A tryptophan on a beta strand marks one end of this site on Imm1, the immunity protein of a predicted polymorphic toxin system from Kutzneria. The rest of the site mixes aromatic side chains with aspartate-rich loops and a couple of arginines. Nobody has made or tested these binders, so every structure and binding effect here is a prediction.

Target: MILNAVVDGQWRHARTPAEVSALLDQLVFGADPRRPSDLLLTEAPFDDFSDEQPAQVCRVAANPDAGFGALLWYLNDADSGFSVSYNPNPPLDDPWLASDPDTARYHDRFTAIPLDQTRAALQEFVAGGGTRPSNIQWVAGDFYGRITQVLAPTSSVHAA

Starting nanobody: QVQLVESGGGLVQAGGSLRLSCAASGFTFRFHIRYWYRQAPGKEREWVAAINWANGDTEYADSVKGRFTISRDNAKNTVYLQMNSLKPEDTAVYYCYVRKFLGYWGQGTQVTVSA

Predicted starting complex, target first:
């Protein structure tokens, strides 16, 4: 499996563990928060004209200065079933993580997770062959990073 | 190679209508987003409308809601922009844009709305 990512409008490919580690570090710790990146796994190097189609896509947005990132995970040909990262205790100051490279759209602030967790989730995405990482929380969302899941209010039977 | 060809632009009086078309070739993803953008003289290019190619869901810039309709014909690999109740401020070059992983621009078609 080869890790393929779009960086600054161009395909990058990582084959070895060292190349994968370097690319993931760039996507998270070297990120521009206004330019999210798509990641996918294939047997051969992928570009937009490849016959091989990846099964899953992960999109990362990260703000190294703020220390937060956000993830979108979906099945490549699906028009539903989008998952977004979830943090029930998001930063007070919205890190303004772009969810779309082409329009002024931003992840819901409750999708912002710590940068180290963002990096670790991407590592699990690669190690798991594109499966949705289990080392962070996820909720249903849309392609633009909005949360679409109805989240029950936190309540305690003790408080009532 | 991805190719996008816009058509349907022209001169129209305020209150009139135009339908823009954008035919794509070399772009095969089922799920992706297609967009219309526009650029007026002396202004930055701005987003107008988007359509989810797979399910047909649409979004619009506030300035065109209720007047413009984006639509698709999957069999013709074509996206449309029906522009109604046109205003002089709608005068611009209109661009088709498609994105799955990389983005691709059309060459643009001029729309001119006279008072």
């Amino acid at each position: 499996m080869i890790l393929n990512a779009v960086v600054d409008g161009q395909w990058r490919h990582a084959r070895t563990p060292a190349e994968v580690s370097a690319l993931l570090d760039q996507l998270v710790f070297g990120a521009d928060p206004r330019r999210p990146s798509d990641l996918l796994l294939t047997e051969a190097p992928f570009d937009d004209f490849s016959d091989e189609q990846p099964a899953q896509v992960c999109r990362v947005a990260a703000n190294p200065d703020a220390g937060f990132g956000a993830l979108l995970w979906y099945l490549n040909d699906a028009d539903s079933g989008f998952s977004v990262s979830y943090n029930p205790n998001p930063p007070l100051d919205d890190p303004w993580l772009a969810s779309d490279p082409d329009t002024a759209r931003y992840h819901d602030r409750f999708t912002a997770i710590p940068l180290d967790q963002t990096r670790a989730a991407l590592q699990e995405f690669v190690a798991g062959g594109g499966t949705r990482p289990s080392n962070i929380q996820w909720v249903a969302g849309d392609f633009y990073g909005r949360i679409t899941q109805v989240l029950a209010p936190t309540s305690s039977v003790h408080a009532a | 190679q991805v190719q996008l060809v816009e058509s349907g632009g022209g001169l129209v009086q305020a209150g009139g209508s135009l339908r823009l078309s954008c035919a794509a070739s070399g772009f095969t993803f089922r799920f992706h987003i297609r967009y219309w953008y526009r650029q007026a003289p002396g202004k930055e290019r701005e987003w107008v409308a988007a359509i989810n190619w797979a399910n047909g869901d649409t979004e619009y810039a506030d300035s065109v809601k209720g007047r413009f309709t984006i639509s698709r014909d999957n069999a013709k690999n074509t996206v449309y922009l029906q522009m109604n109740s046109l205003k002089p401020e709608d005068t611009a070059v209109y661009y088709c844009y498609v994105r799955k992983f990389l983005g691709y621009w059309g060459q643009g078609t001029q729309v001119t709305v006279s008072a």

Numbering runs sequentially along each chain, without an antibody scheme. Mutations are always in the nanobody, and each variant is built on and compared with the current lead, which is initially the starting sequence.

E59R replaces a CDR2 glutamate that forms salt bridges with target Arg105 and Arg146. Predicted affinity turns out much lower, and the model finds no reliable way to dock the variant. The likely reason is that a positive charge now faces two others.

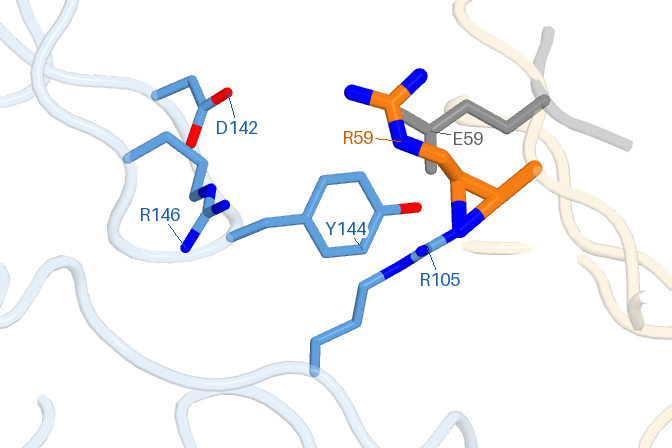
E59R near target Arg105 and Arg146, with the old side chain in gray, the new one in orange and target residues in blue. Each close-up shows one of several predicted models, with close polar atoms joined by dashes; a bond that most other predictions lack is treated as absent in the text.

In G26M/Y97V/Y104K, Gly26 only grazes target Phe49, while CDR3's Tyr97 and Tyr104 pack against and hydrogen-bond to target Asp102 and Asp48, respectively. When you put these in, expected affinity falls sharply. No convincing complex forms. Losing both tyrosines is a plausible cause, though the three effects can't be separated.

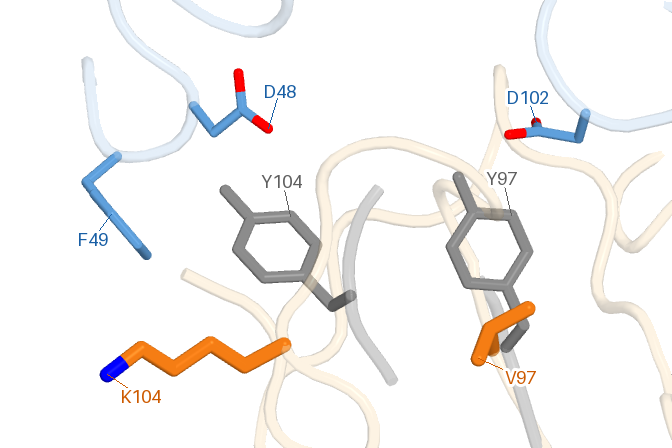
Y104K and Y97V laid onto the earlier design's pose, with target Asp48, Phe49 and Asp102.

R99N changes a CDR3 arginine that lies against target Pro101 and Asp102 and forms a salt bridge with the latter. Modelled binding drops. Asn99 picks up a hydrogen bond to target Asp100, but a short, neutral amide apparently can't replace arginine's charge and reach.

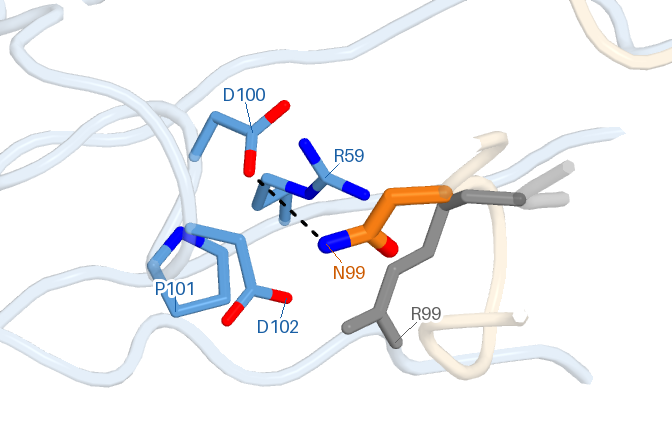
R99N beside target Asp100, Pro101 and Asp102.

F29L/Y35T/F101G shrinks three aromatics. Phe29 touches target Phe46 and Asp48, Tyr35 touches target Thr103, and Phe101 sits among target Trp11, Asp38, Leu40, Phe46 and Val57. The prediction is that this makes the nanobody bind far worse, with no dependable docking arrangement. I suspect F101G most, since it empties a largely hydrophobic pocket, but it isn't tested alone.

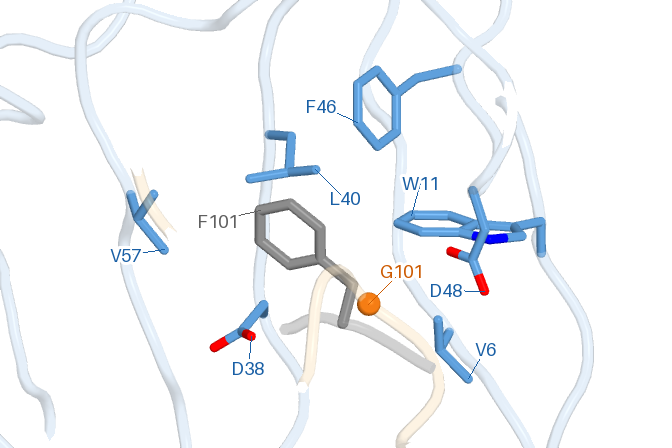
F101G with target Trp11, Asp38, Leu40, Phe46 and Val57.

G26N/K100R/Y104L alters Gly26 at the fringe of target Phe49, Lys100 with its hydrogen bond to target Asn76, and Tyr104 on target Asp48. Computed affinity comes out much lower. Arg100 bonds to target Gln53 instead, and neither Asn26 nor Leu104 holds a lasting contact. Leucine has no hydroxyl to offer Asp48, which may be part of the cost.

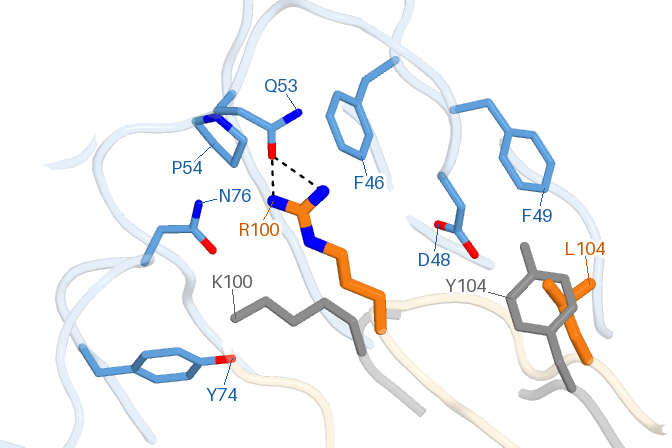
K100R and Y104L with target Asp48, Phe49, Gln53 and Asn76.

K100D reverses the charge of the lysine that bonds to target Asn76. With this mutation in, predicted affinity falls steeply. The new aspartate finds no stable partner, and nanobody Phe31 loses target Phe143. Another carboxylate is probably unwelcome beside such acidic target loops.

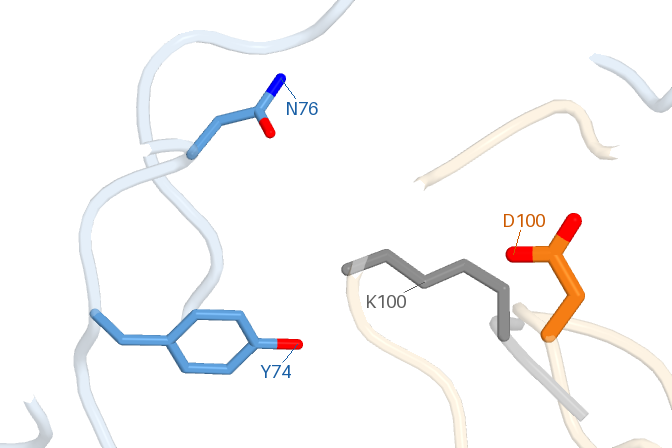
K100D near target Tyr74 and Asn76.

N52V replaces a CDR2 asparagine that has no persistent contact with the target. Modelled binding stays about level. Val52 reaches target Phe143 and Tyr144, but nanobody Phe31 gives up Phe143, so this may be just a trade. The mutation is not kept.

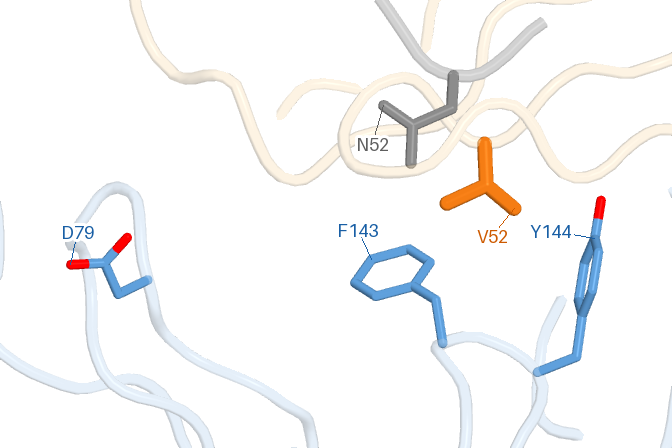
N52V with target Asp79, Phe143 and Tyr144.

R30H/Y35H changes two CDR1 residues. Arg30 has a salt bridge with target Asp79 and a hydrogen bond to the backbone of target Asp77, while Tyr35 rests on target Thr103. The pair is predicted to make the nanobody bind better, and this becomes the current lead. His30 now lies against Asp77, and His35 against target Asp102. Compact polar rings may fit these loops more comfortably, although the contacts don't explain the gain or show which histidine supplies it.

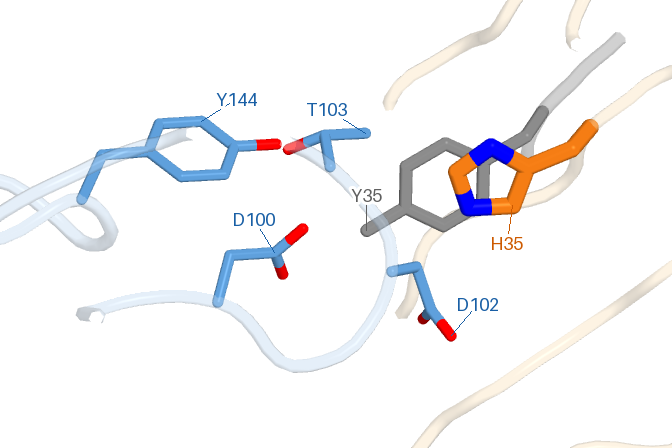
Y35H with target Asp100, Asp102 and Thr103.

E59W puts a large aromatic in place of the glutamate, which in the current lead packs and pairs with target Arg105. Expected affinity turns out far lower. Trp59 still lies against Arg105, but the salt bridge is gone and several contacts elsewhere lapse. Together with E59R, this suggests the position needs its negative charge.

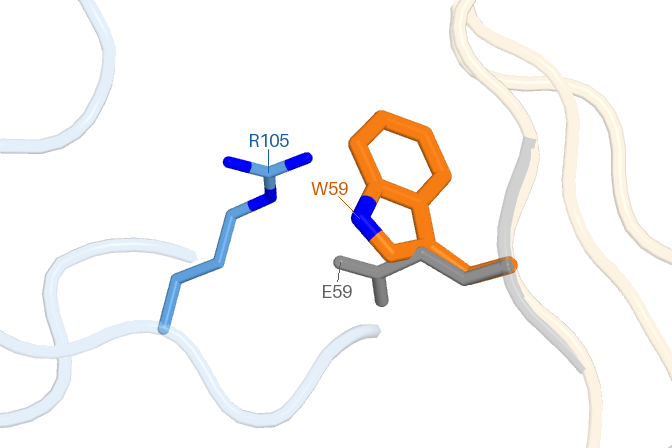
E59W beside target Arg105, with the old binder laid onto the new pose.

Y97R swaps out the tyrosine that packs on and hydrogen-bonds to target Asp102. When you make this change, computed affinity falls a long way. Arg97 does form a salt bridge with Asp102, so a better-looking contact can mislead. Nanobody Arg99 already serves that aspartate, and a second arginine may crowd it while sacrificing the ring's fit. Nanobody Glu59 also ends up near the like charge of target Asp142.

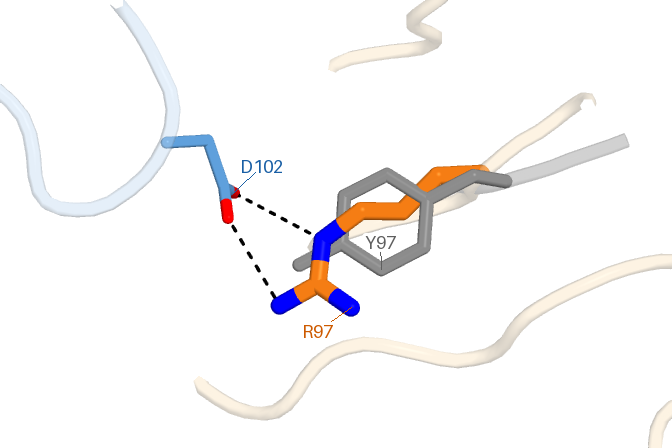
Y97R beside target Asp102.

K100I removes the lysine's hydrogen bonds to target Asn76, including one to its backbone. Predicted binding rises, and the variant takes over as the current lead. Ile100 packs against target Asp48, nanobody Phe29 shifts onto target Pro54 and Asn76, and nanobody His35 gains a hydrogen bond to target Asp102. Given the aspartate result, my reading is that this position prefers uncharged packing, perhaps because a charge is costly to bury here.

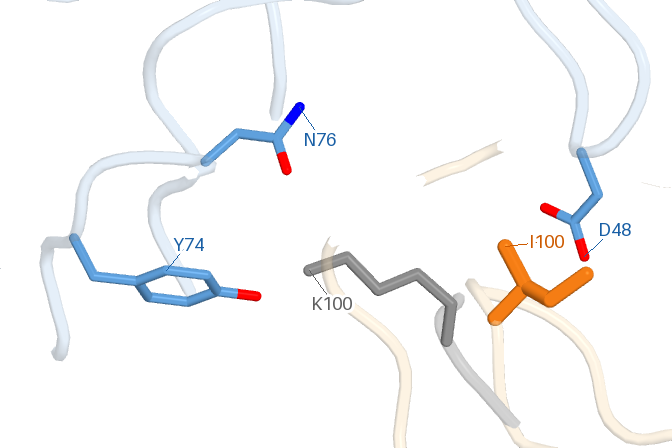
K100I with target Asp48, Tyr74 and Asn76.

F31M replaces a CDR1 ring that touches target Tyr74, Phe82 and Phe143, at a position whose backbone bonds to target Asn76. In the model, the nanobody binds about as well as before. Met31 keeps Tyr74, Phe82 and the backbone bond, and exchanges Phe143 for packing on Asn76. A flexible hydrophobe seems an adequate substitute, but the current lead keeps Phe31.

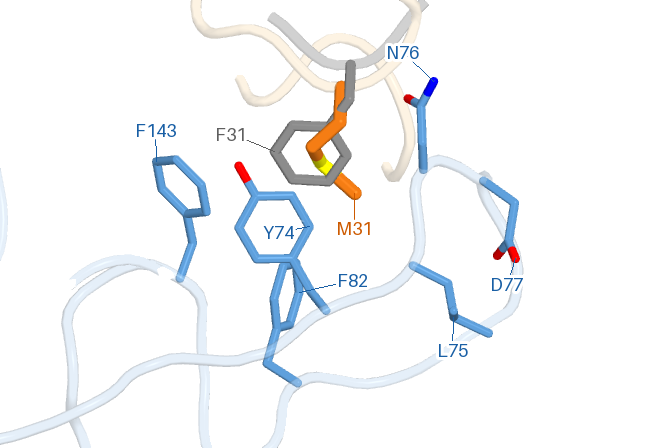
F31M with target Tyr74, Asn76, Phe82 and Phe143.

G26I/T28A/E59R combines two peripheral changes with a charge reversal. Gly26 and Thr28 just brush target Phe49 and Gln53, respectively. Glu59 pairs with target Arg105 and Arg146, packs on target Tyr144 and sits near target Asp142. Predicted affinity turns out much lower, with no trustworthy complex. E59R alone does the same in the starting design, so it is the likely cause.

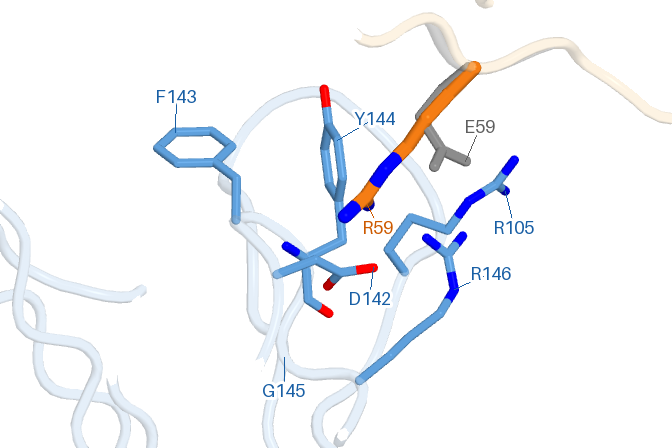
E59R laid onto the earlier design's pose, with target Arg105, Asp142, Tyr144 and Arg146.

F29L/F31I/A54L trims two CDR1 rings and enlarges a CDR2 residue. Phe29 touches target Phe46, Pro54 and Asn76, Phe31 touches target Tyr74, Phe82 and Phe143, and Ala54 hardly reaches target Asp77 and Ala78. When you introduce all three, expected affinity rises, making this the current lead.

Leu29 sits on target Phe46, Asp48 and Gln53, Ile31 on target Tyr74 and Asn76, and Leu54 across target Tyr74, Asn76, Asp77 and Ala78. Nanobody Thr28 and His30 also gain backbone hydrogen bonds with Gln53. Slimmer CDR1 side chains may let that loop settle while CDR2 fills the neighboring space, but the credit belongs to the set.

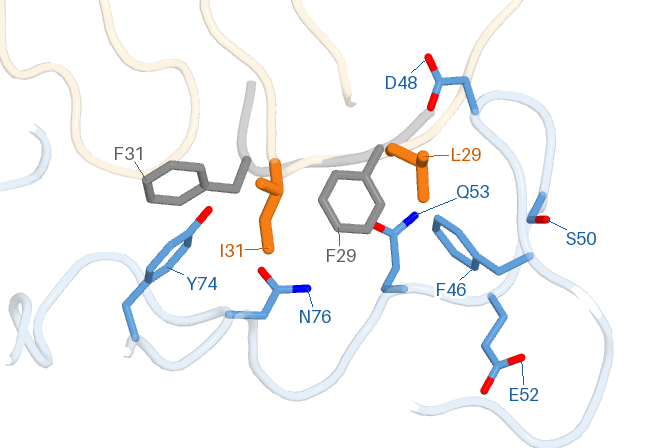
F29L and F31I with target Phe46, Asp48, Gln53, Tyr74 and Asn76.

I33T/Y97P changes Ile33, which leans on target Phe143, and Tyr97, the partner of target Asp102. Modelled binding drops heavily, and no credible placement emerges. Threonine offers less hydrophobic surface, while proline removes the tyrosine's contacts and could distort the base of CDR3. Either or both may be responsible.

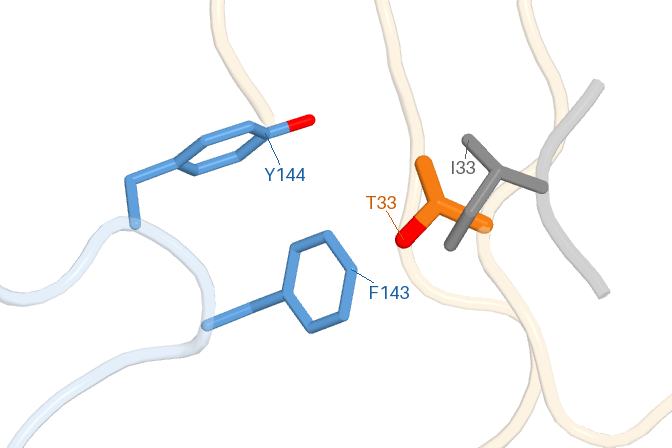
I33T with target Phe143 and Tyr144.

In I31G/H35Y/L54A, Ile31 and Leu54 share target Tyr74 and Asn76, Leu54 also covers target Asp77 and Ala78, and His35 lies on target Asp102. These mutations are predicted to make the nanobody bind much worse. It shifts on the target, leaving Gly31 with a backbone bond to Tyr74 and Ala54 on target Phe82. Tyr35 bonds to target Asp100 and packs on target Asp102 and Thr103. Removing two adjacent hydrophobes probably leaves too little to hold the earlier orientation.

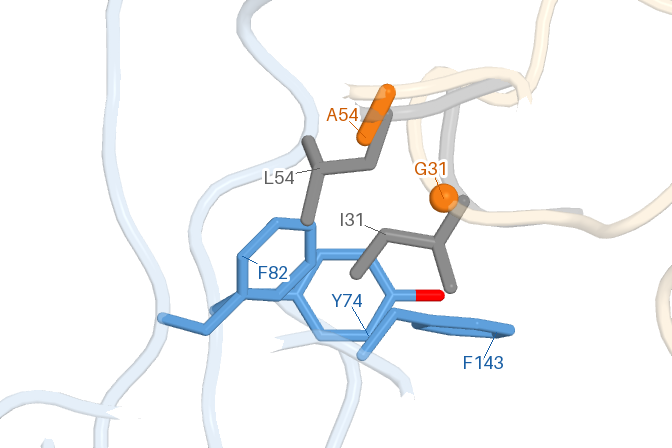
L54A and I31G with target Tyr74, Phe82 and Phe143, the old binder laid onto the new pose.

G26K/L54V adds a charge where Gly26 skims target Phe49 and shortens the leucine spanning target Tyr74, Asn76, Asp77 and Ala78. Computed affinity ends up far lower. Lys26 makes no lasting contact, Val54 retains only Ala78, and nanobody Leu29 loses its partners. Valine may be too short, although replacing the glycine could also disturb CDR1.

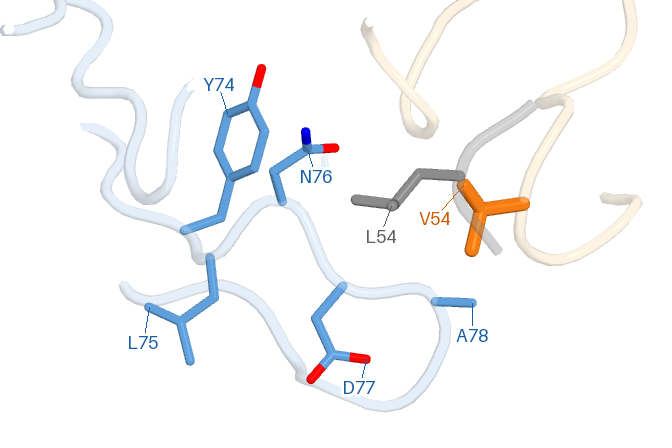
L54V with target Tyr74, Asn76, Asp77 and Ala78.

H30G/F101T removes His30's packing on target Gln53 and the Phe101 ring from the pocket at target Trp11. With both in, predicted affinity falls sharply. Gly30 makes a backbone bond to target Asn76 instead of Gln53. Thr101 keeps target Trp11 and Asp38 but loses target Leu40, Phe46 and Val57. An underfilled pocket is the likeliest explanation, with H30G possibly contributing.

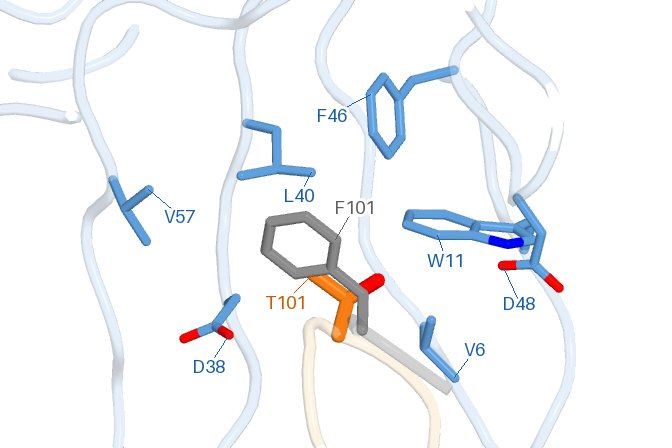
F101T with target Trp11, Asp38, Leu40, Phe46 and Val57.

The best design overall carries F29L/R30H/F31I/Y35H/A54L/K100I. It is predicted to bind far better than the starting nanobody, and its interface is modelled with confidence.

Final sequence: QVQLVESGGGLVQAGGSLRLSCAASGFTLHIHIRHWYRQAPGKEREWVAAINWLNGDTEYADSVKGRFTISRDNAKNTVYLQMNSLKPEDTAVYYCYVRIFLGYWGQGTQVTVSA

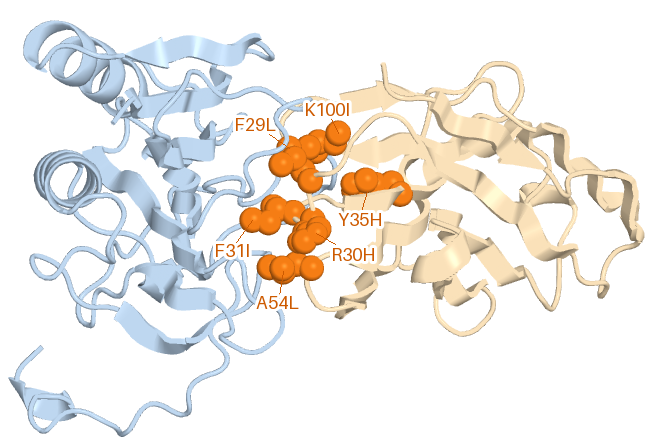
The final complex, with the target in pale blue, the binder in pale orange and side chains that differ from the start as orange spheres.

For this target, the predictions favor a hydrophobic CDR3 tip. Nanobody Phe101 fills the pocket of target Trp11, Leu40, Phe46 and Val57, with nanobody Leu102 alongside on target Val6, Gly9 and Trp11. Nanobody Ile100 and Tyr104 both meet target Asp48. They also favor aliphatic side chains at nanobody positions 29, 31 and 54 as a set, covering target Phe46 and the stretch from Tyr74 to Ala78, and histidines at 30 and 35 as a pair.

On the polar side, single mutations support keeping nanobody Glu59 opposite target Arg105 and Arg146, and nanobody Tyr97 and Arg99 on target Asp102. The predictions argue against losing the acid at 59, shortening 99 to asparagine, or putting arginine at 97 or aspartate at 100. Small residues at 101, shrinking Leu54, and replacing Tyr104 or Gly26 also look unfavorable, though that evidence comes only from combined mutations.